# Substitutions in an antibody Fv modelled against carboxymuconolactone decarboxylase

The surface covered by this antibody Fv on bacterial carboxymuconolactone decarboxylase comprised a long loop and parts of the neighbouring helices. It offered exposed backbone, hydrophobic side chains and charges of both signs.

Target sequence: MAEQDRWEKGLAKFKEVYCGDVVALPRGSSDFFDLMIENLFGEVWTREALDQRDRRMLMLGAIAAMGESMTFGIQIKAALKNQELTPDQAREILVHMSQYVGYPRVAPLVGVVEQKIAEVAQAAEKSRNETDS

Starting Fv: VH: QVQLVQSGAEVKKPGASVKVSCKAFGYDFILNHIHWVRQAPGQGLEWVGWINIFFDIINYAQKFQGRVTMTRDTSISTAYMELSRLRSDDTAVYYCARPDHAHDGMDIWGQGTMVTVSS VL: DIQMTQSPSSVSASVGDRVTIACRASESVSDTLNWYQQRPGKAPQLLIYAADNLESGVPSRFSGSGSGTDFTLTINSLQPEDFATYYCQQYKYNPVTFGGGTKLEIK

Backbone model:
């Protein structure tokens, strides 16, 4: 029984995967987005055979192969905030992926990874300063 | 400080167009979207539409379909709303607002831009 | 489109009173309803999100309740600064829609 709406289940997972960094569209804004929320996040990301970190690692590999630097950056930032990856591990992903997809596709991601590491570190410092009195 | 800063007041004649800007400060502009909401003098809030900045997905309220265009320039963290074929009943304060990441309530609003349409 | 109906359209009350404002959605929006306060000449400010959660910095005299189609904003112990217009807004479905507003006047 679909007592819990697939869209609502997907939205909850979407917010968890992106650590609240990406704002979802209201239902009905786009068939693309509605299907992504319902199917990708509601059905696939909620399956238990792989945990969230493993699914993110697979997705990072796919995105690196596509060379899509903005999307890669969003996922790396979420991984760092969620403590799924350390900065050294985030950098190691690029070392590994360059061997499979080539240096030209990975090279633009180097700056992106360093930028996201710095952003997460800066946010942590700001949060600490605000609580220190 | 998170804030949205809008362009200044405009006075237009019927039939003209107006383009209002909304510049974002203090947050990651690309990861959110911008609502546009207007309020005629003495009236309630009326949703004009929104633009998702990352996907460039745009939805307009049906009333404005064909007359409104929403765009953004991510290099300067600025959203725009252009309304064409202006009528006197388009006289209103136009607000931009962003939803909060966690709960989607519009927690940050621009100061508003008064657009007056008169002959 | 989800039609949002607020009642009353205006209310007069004294400082210290309890005021209740209703908002009804034409179909269920679950708990995806926000309340905004707008003081004269100012932009709206978020008060309540997800039906019953206070936005940071909002005084505890404000509370929200309801789910589905019927929602209520309550102001306990009304203060002079609460003179404003209040709007409900659903965001479960596109297009986003606002209620018509409730003007709160201090006697």
């Amino acid at each position: 029984m679909a007592e819990q709406d697939r869209w609502e289940k997907g939205l909850a997972k979407f917010k968890e995967v992106y650590c609240g960094d990406v704002v979802a569209l209201p239902r009905g804004s786009s068939d693309f987005f509605d299907l992504m929320i319902e199917n990708l996040f509601g059905e696939v990301w909620t399956r238990e055979a792989l945990d969230q970190r493993d699914r993110r690692m697979l997705m990072l590999g796919a995105i690196a192969a596509m060379g899509e630097s903005m999307t890669f950056g969003i996922q790396i930032k979420a991984a760092l905030k969620n403590q799924e990856l350390t900065p050294d591990q985030a950098r190691e992903i690029l070392v590994h992926m360059s061997q499979y997809v080539g240096y030209p596709r990975v090279a633009p991601l180097v700056g992106v990874v360093e930028q996201k590491i710095a952003e997460v570190a800066q946010a942590a410092e700001k949060s600490r300063n605000e609580t220190d009195s | 400080q998170v804030q949205l800063v809008q362009s200044g007041a405009e006075v237009k004649k019927p039939g003209a167009s107006v383009k209002v800007s909304c510049k974002a400060f203090g947050y990651d502009f690309i990861l959110n979207h911008i609502h546009w909401v207007r309020q005629a003098p003495g009236q309630g809030l009326e949703w004009v539409g929104w633009i998702n900045i990352f996907f460039d997905i745009i939805n307009y309220a049906q009333k404005f379909q064909g007359r409104v265009t929403m765009t953004r320039d991510t290099s300067i963290s600025t959203a725009y709303m252009e309304l064409s074929r202006l009528r006197s009943d388009d006289t209103a304060v136009y607000y931009c607002a962003r939803p909060d990441h966690a709960h989607d309530g519009m927690d940050i609003w621009g100061q508003g831009t008064m657009v007056t349409v008169s002959s | 489109d989800i039609q949002m109906t607020q009642s009353p359209s205006s209310v007069s009350a004294s400082v210290g009173d309890r005021v209740t404002i209703a908002c009804r959605a034409s179909e269920s929006v679950s708990d995806t309803l926000n309340w905004y306060q707008q003081r004269p000449g100012k932009a709206p400010q978020l008060l309540i999100y997800a039906a019953d959660n206070l936005e940071s910095g909002v005084p505890s005299r404000f509370s929200g309740s309801g789910s589905g189609t019927d929602f209520t904003l309550t102001i306990n112990s009304l203060q002079p600064e609460d003179f404003a217009t209040y709007y409900c807004q659903q965001y479960k479905y596109n297009p986003v829609t606002f209620g018509g507003g409730t003007k709160l006047e201090i006697k």

The loop ran from Gly20 to Ser30, flanked by helical residues including Glu8, Lys15, Phe33, Met70 and Ile74. Target residues carry no prefix, whereas H: and L: mark the binder's heavy and light chains, numbered sequentially rather than by an antibody scheme. All structures and binding effects were computed, and none was measured. Each candidate was made from, and compared with, the best design so far, termed the template.

## L:p.Asn94Tyr

Where L:p.Asn94Tyr was made, predicted affinity slipped. In CDR-L3, the asparagine had formed a backbone hydrogen bond with Arg27 and lain against Gly28 and Ser29. The candidate could not be placed reliably on the target, so crowding by the larger ring remained only a possible explanation.

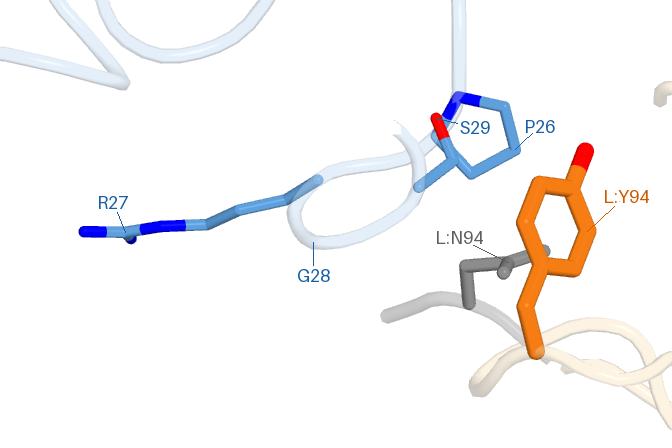
L:p.Asn94Tyr beside Pro26 to Ser29, with the old side chain in gray, the new one in orange and target residues in blue. These views use one predicted model apiece and draw its polar contacts as dashes; the text follows the consensus of the predictions, so the two can differ.

## H:p.Asn59Tyr

The binder was changed by H:p.Asn59Tyr, and modelled binding was impaired. This CDR-H2 asparagine had rested on Ser29 and hydrogen-bonded to its backbone. No dependable complex emerged with tyrosine, which was probably too long to reproduce that bond.

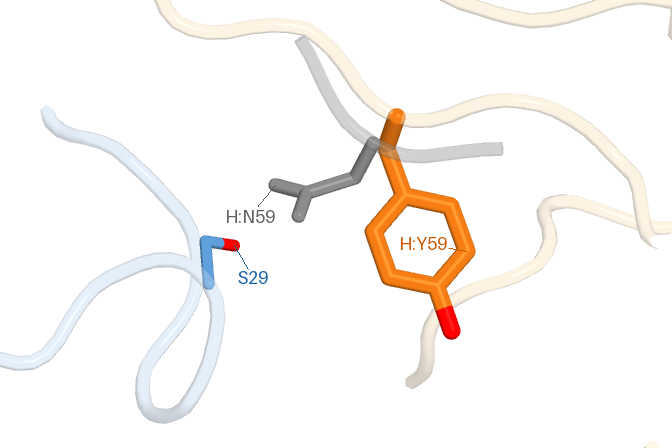
H:p.Asn59Tyr beside Ser29.

## H:p.Phe54Val

What H:p.Phe54Val produced was weaker predicted binding. The CDR-H2 phenylalanine had covered Met70 and Ile74, a hydrophobic patch on a helix. Valine kept the nonpolar character but presumably lacked the reach, although its binding geometry was uncertain.

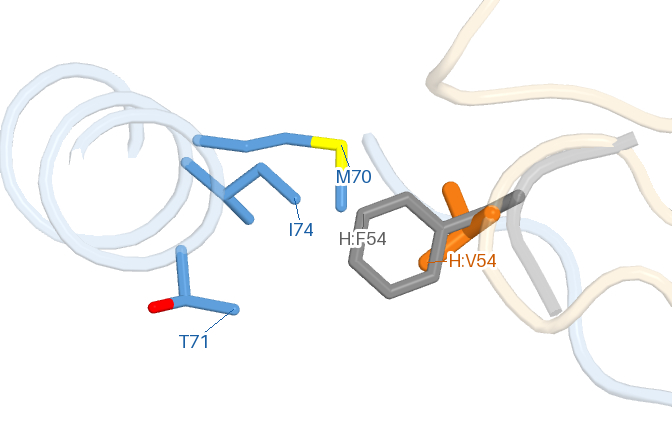
H:p.Phe54Val with Met70, Thr71 and Ile74.

## H:p.Phe54Asp

Introduced at the same position, H:p.Phe54Asp compromised computed affinity. Again no trustworthy arrangement was found. Burying a carboxylate against Met70 and Ile74 would be costly, and the valine and aspartate results together suggested a need for a large nonpolar side chain.

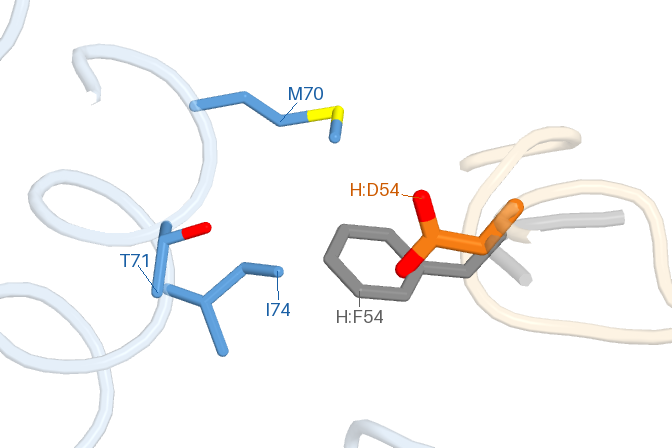
H:p.Phe54Asp with Met70, Thr71 and Ile74.

## H:p.His101Pro

With H:p.His101Pro in CDR-H3, predicted affinity climbed. Histidine had contacted Gly20 and Val23 and hydrogen-bonded to the Gly20 backbone. Proline instead lay against Asp21 and Val23 while its backbone accepted a hydrogen bond from Lys15. A compact residue may have let the main chain approach that lysine, outweighing the lost contact between H:Ile57 and Leu25. This candidate became the template.

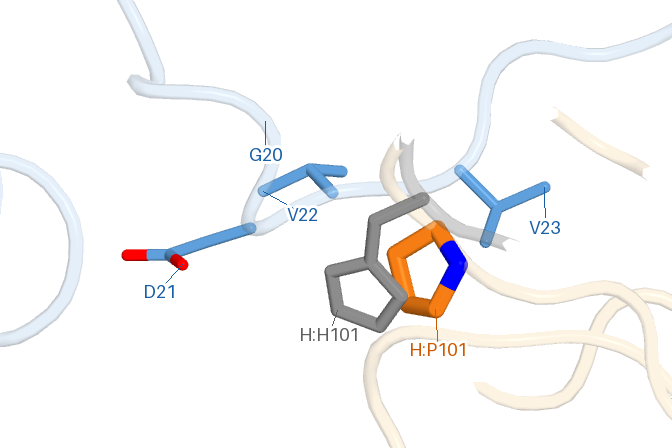
H:p.His101Pro beside Gly20 to Val23.

## H:p.Asn32Phe

The substitution H:p.Asn32Phe was followed by impaired binding in the model. In CDR-H1, the asparagine had sat against Val23. Although phenylalanine would ordinarily suit a valine neighbour, the complex could not be modelled with confidence, perhaps because space was limited.

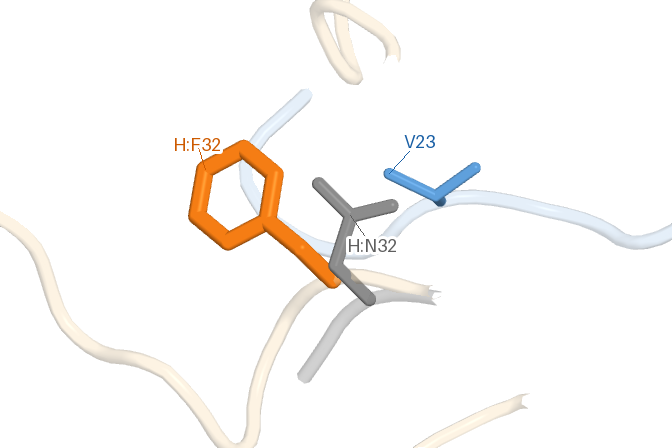
H:p.Asn32Phe beside Val23.

## H:p.Asn32Tyr

H:p.Asn32Tyr produced weaker computed binding. Tyrosine kept the Val23 contact, and H:Pro101 gained contacts with Gly20 and Val22. However, H:Leu31 lost its backbone hydrogen bond with Val23, and H:Phe55 parted from target Phe32. Both aromatic results were consistent with bulk here disturbing the fit of CDR-H1 against the target loop.

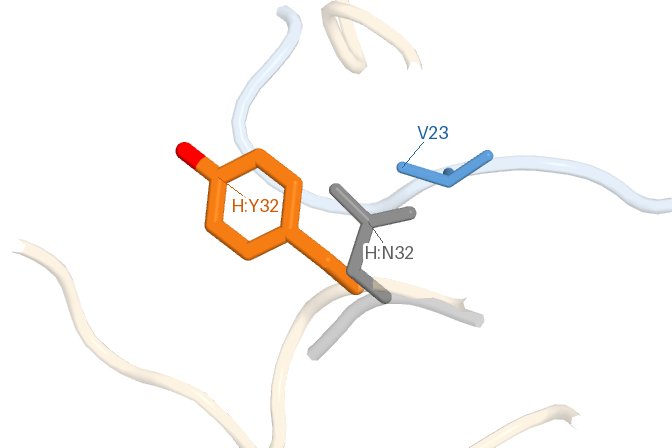
H:p.Asn32Tyr beside Val23.

## H:p.Pro101Gln

Introduced into the template, H:p.Pro101Gln gave a lower predicted affinity. Glutamine retained the Val23 contact and bonded to the Asp21 backbone, but the hydrogen bond to Lys15 disappeared, possibly the more valuable interaction. Elsewhere, H:Ile57 regained Leu25 while H:Phe55 lost Phe33.

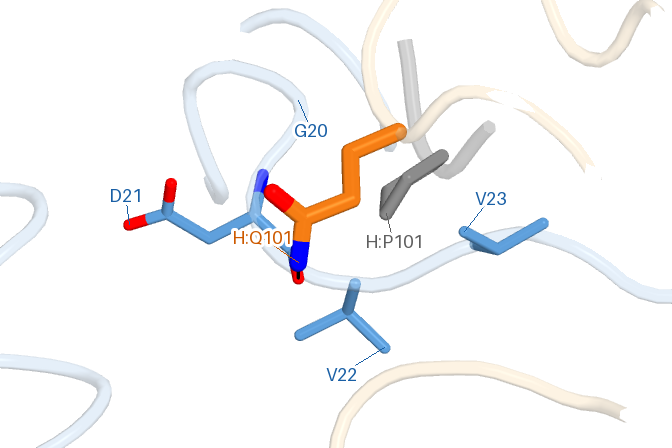
H:p.Pro101Gln beside Gly20 to Val23.

## H:p.Pro101Met

Where H:p.Pro101Met was made, expected affinity fell. Methionine touched Asp21 and Val23 as proline had, and L:Tyr91 settled against Pro26. Like histidine and glutamine, however, it lacked the backbone bond to Lys15, suggesting that packing alone was insufficient.

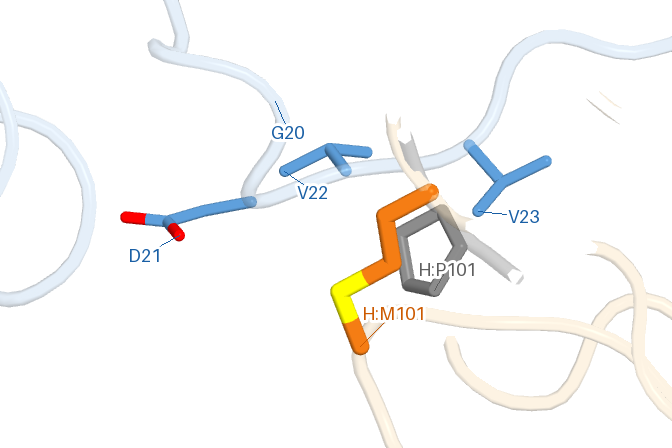
H:p.Pro101Met beside Gly20 to Val23.

## L:p.Thr32Phe

The binder was changed by L:p.Thr32Phe, and predicted binding was enhanced. The CDR-L1 threonine had made no persistent contact, whereas phenylalanine reached Trp7, Glu8 and Leu11 on the target's first helix. L:Lys92 also gained packing against Glu8, although H:Pro101 lost Val23. Covering this largely nonpolar helix face probably explained the gain, and the substitution was carried forward.

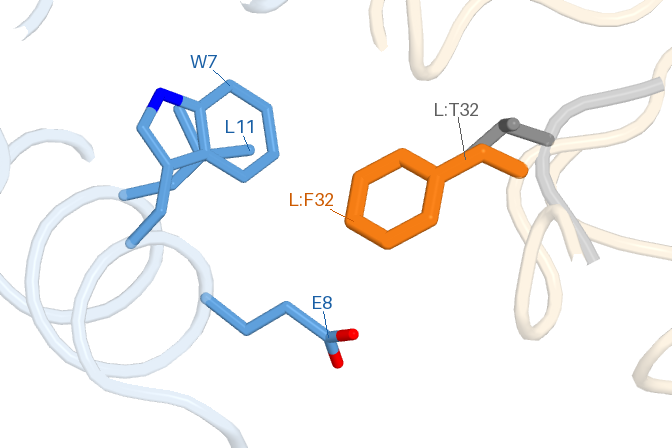
L:p.Thr32Phe with Trp7, Glu8 and Leu11.

## H:p.Pro101Ser

What H:p.Pro101Ser produced was essentially unaltered binding in the model. Serine preserved the backbone bond to Lys15 and the contacts with Asp21 and Val22, adding Val23 and a hydrogen bond to the Gly20 backbone. Small size thus seemed more important than the proline ring itself. The template kept proline.

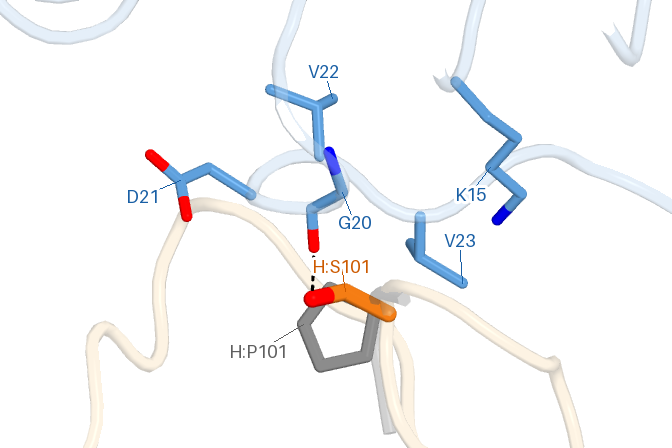
H:p.Pro101Ser with Lys15 and Gly20 to Val23.

## H:p.Ile30Thr, H:p.His33Ala, L:p.Tyr91Asp and L:p.Lys92Tyr

Introduced together, H:p.Ile30Thr, H:p.His33Ala, L:p.Tyr91Asp and L:p.Lys92Tyr improved predicted affinity, and all entered the template. In CDR-L3, L:Lys92 had formed salt bridges with Asp5 and Glu8 but lay near the similarly charged Arg27. Tyrosine gave up the bridges, kept the packing on Trp7 and Glu8 and the backbone bond with Arg27, and added hydrogen bonds to Glu8 and Arg27 as well as packing against the latter. L:Asp91, like its predecessor, only grazed Pro26.

In CDR-H1, H:Thr30 lost the isoleucine's contact with Met70, and H:Ala33 scarcely reached Val23, where histidine had rested. H:Phe54 shifted from Met70 to Val22 and Ile74, H:Phe55 gained Phe14, and H:Trp50 lost Ser29. Relief of repulsion near Arg27 was a plausible contribution, but no substitution was tested alone, so none could be credited.

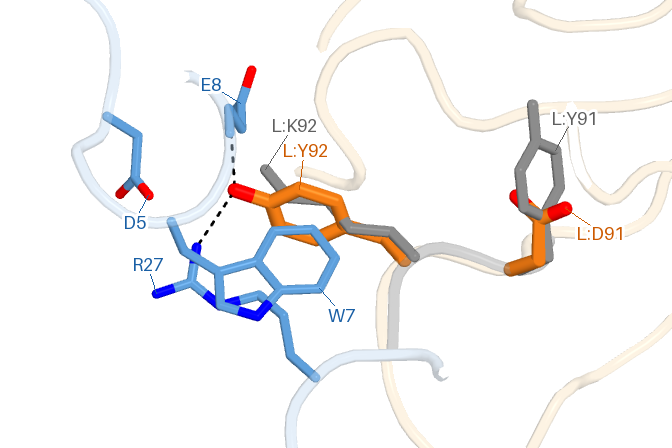
L:p.Lys92Tyr and L:p.Tyr91Asp with Asp5, Trp7, Glu8 and Arg27.

## H:p.Pro101Thr

Where H:p.Pro101Thr was made, computed affinity was preserved. Threonine kept the Lys15 bond and the contacts with Asp21 and Val23, adding Val22 and a bond to the Gly20 backbone. H:Ala33 replaced H:Asn32 against Val23, and H:Asp104 lost its bond to the Ala24 backbone. The result again suggested tolerance of small residues, and proline was retained.

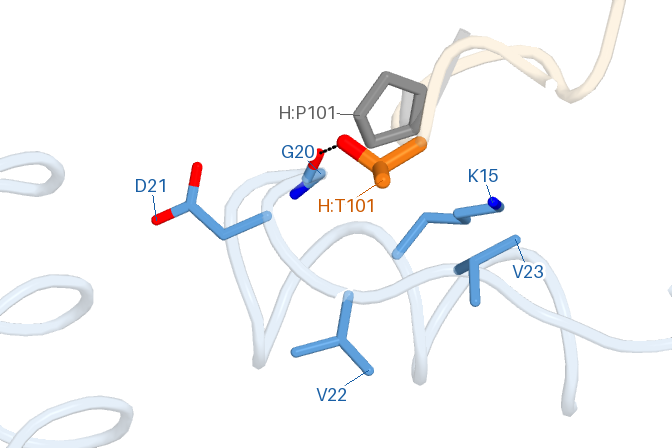
H:p.Pro101Thr with Lys15 and Gly20 to Val23.

## L:p.Asp91Leu

The binder was changed by L:p.Asp91Leu, with no net effect on predicted binding. Both side chains merely brushed Pro26, which may explain why such different chemistry mattered so little. H:Asp104 gained packing against Ala24, while H:Leu31 lost its backbone bond with Val23. The template was unchanged.

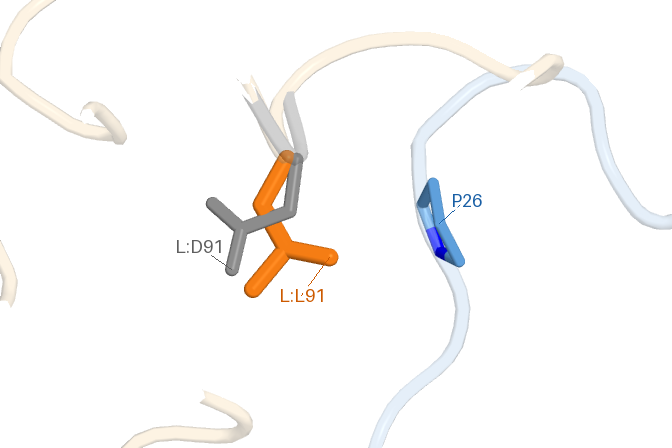
L:p.Asp91Leu beside Pro26.

## H:p.Trp50Ile, L:p.Asp91Ile, L:p.Tyr92Trp and L:p.Asn94Tyr

What H:p.Trp50Ile, L:p.Asp91Ile, L:p.Tyr92Trp and L:p.Asn94Tyr jointly produced was weaker modelled binding. In CDR-H2, H:Ile50 kept Leu25 but lost Pro26, which L:Ile91 still hardly reached. L:Trp92 preserved the tyrosine's packing and backbone bond without its other hydrogen bonds to Glu8 and Arg27. L:Tyr94 held Arg27 and Gly28 but lost Ser29.

Elsewhere, hydrogen bonds from H:Asn59 to Ser29 and H:Ala102 to Gly20 disappeared, H:Phe55 left Leu25, and L:Asp31 approached the similarly charged Glu8. New contacts of H:Asn52 with Val23 and L:Tyr93 with Gly28 apparently did not compensate. L:p.Asn94Tyr had been unfavourable alone, but its share here could not be separated.

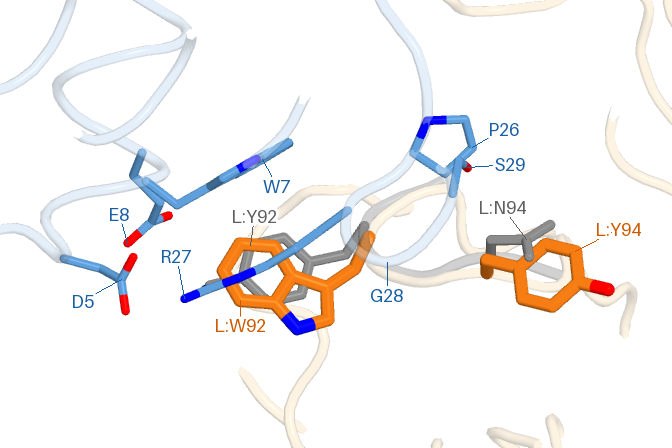
L:p.Tyr92Trp and L:p.Asn94Tyr with Trp7, Glu8 and Pro26 to Ser29.

## H:p.Ala102Tyr

Introduced into CDR-H3, H:p.Ala102Tyr left predicted affinity about the same. The alanine's backbone bond with Gly20 gave way to a backbone bond and packing with Lys15. H:Leu31 gained Asp21 and Val22, and H:Asn52 bonded to the Val23 backbone, while H:Pro101 lost Asp21 and H:Asp104 lost its Ala24 bond. These exchanges appeared to cancel, and alanine was kept.

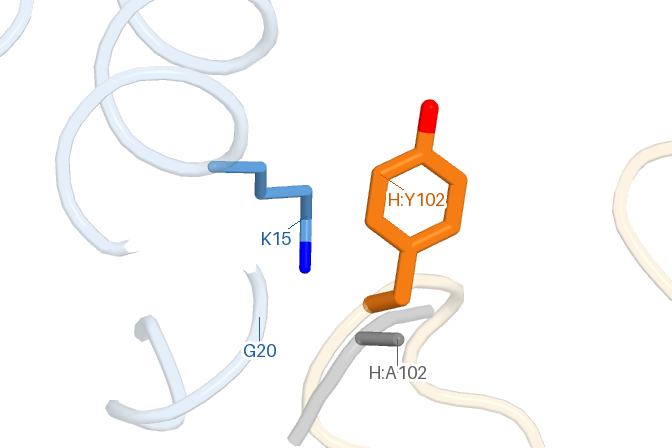
H:p.Ala102Tyr with Lys15 and Gly20.

## H:p.Leu31Asn, H:p.Ala102Ser, H:p.Asp104Asn and L:p.Tyr93Arg

Where H:p.Leu31Asn, H:p.Ala102Ser, H:p.Asp104Asn and L:p.Tyr93Arg were combined, expected affinity slipped. H:Asn31 kept the backbone bond with Val23 but lost Ile74, and H:Ser102 bonded through its backbone to Lys15 instead of Gly20. The neutral H:Asn104 forfeited the salt bridge from CDR-H3 to Lys15 and the bond to Ala24. L:Arg93 still lay against Arg27 but brought a like charge to it. H:Phe55 gained Val22. Poorer electrostatics and lost packing may both have contributed, though neither was isolated.

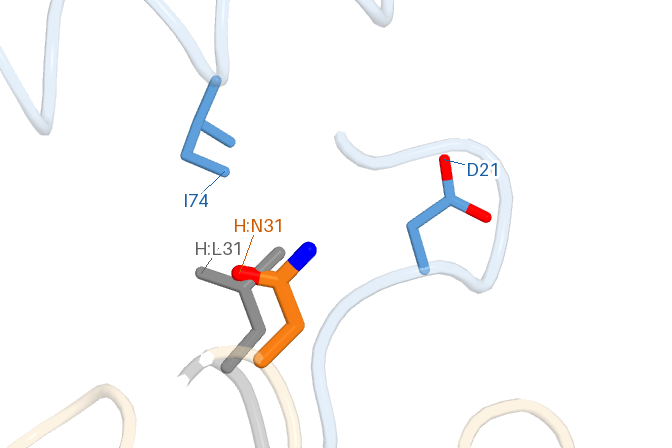
H:p.Leu31Asn with Asp21 and Ile74.

## The final template and the preferences of the target

The best design carried H:p.Ile30Thr, H:p.His33Ala, H:p.His101Pro, L:p.Thr32Phe, L:p.Tyr91Asp and L:p.Lys92Tyr. Its predicted binding was far better than that of the starting Fv, and its interface was modelled with confidence.

Final Fv: VH: QVQLVQSGAEVKKPGASVKVSCKAFGYDFTLNAIHWVRQAPGQGLEWVGWINIFFDIINYAQKFQGRVTMTRDTSISTAYMELSRLRSDDTAVYYCARPDPAHDGMDIWGQGTMVTVSS VL: DIQMTQSPSSVSASVGDRVTIACRASESVSDFLNWYQQRPGKAPQLLIYAADNLESGVPSRFSGSGSGTDFTLTINSLQPEDFATYYCQQDYYNPVTFGGGTKLEIK

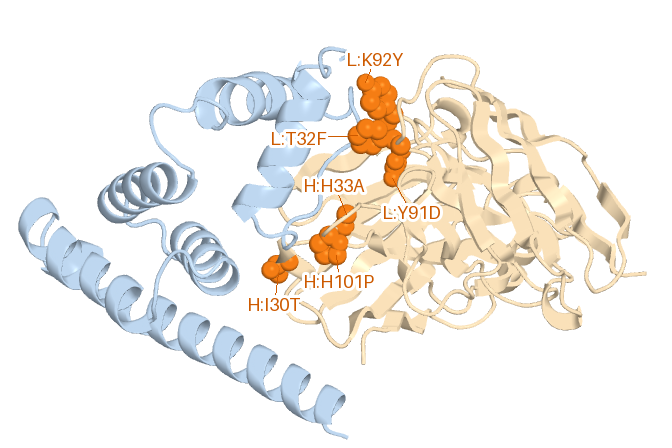
The whole final complex, with the target in pale blue, the binder in pale orange and side chains that differ from the start as orange spheres.

The predictions favoured aromatic side chains on both sides of the target loop. In the light chain, L:Phe32 covered Trp7, Glu8 and Leu11, and L:Tyr92 combined packing with hydrogen bonds to Glu8 and Arg27. In the heavy chain, H:Trp50 covered Leu25 and Pro26, H:Phe54 met Val22 and shared Ile74 with H:Leu31, and H:Phe55 lay among Phe14, Leu25, Phe33 and Met36.

Along the loop, they favoured asparagine over the aromatic residues tried at H:32, H:59 and L:94. Lys15 was best served by an acidic partner, H:Asp104, and a compact proline, serine or threonine at H:101 whose backbone could bond to it. L:91 and H:102 tolerated the single substitutions tried. The models argued against a small or charged residue at H:54, longer side chains at H:101 and, on the evidence of combined substitutions only, positive charge beside Arg27.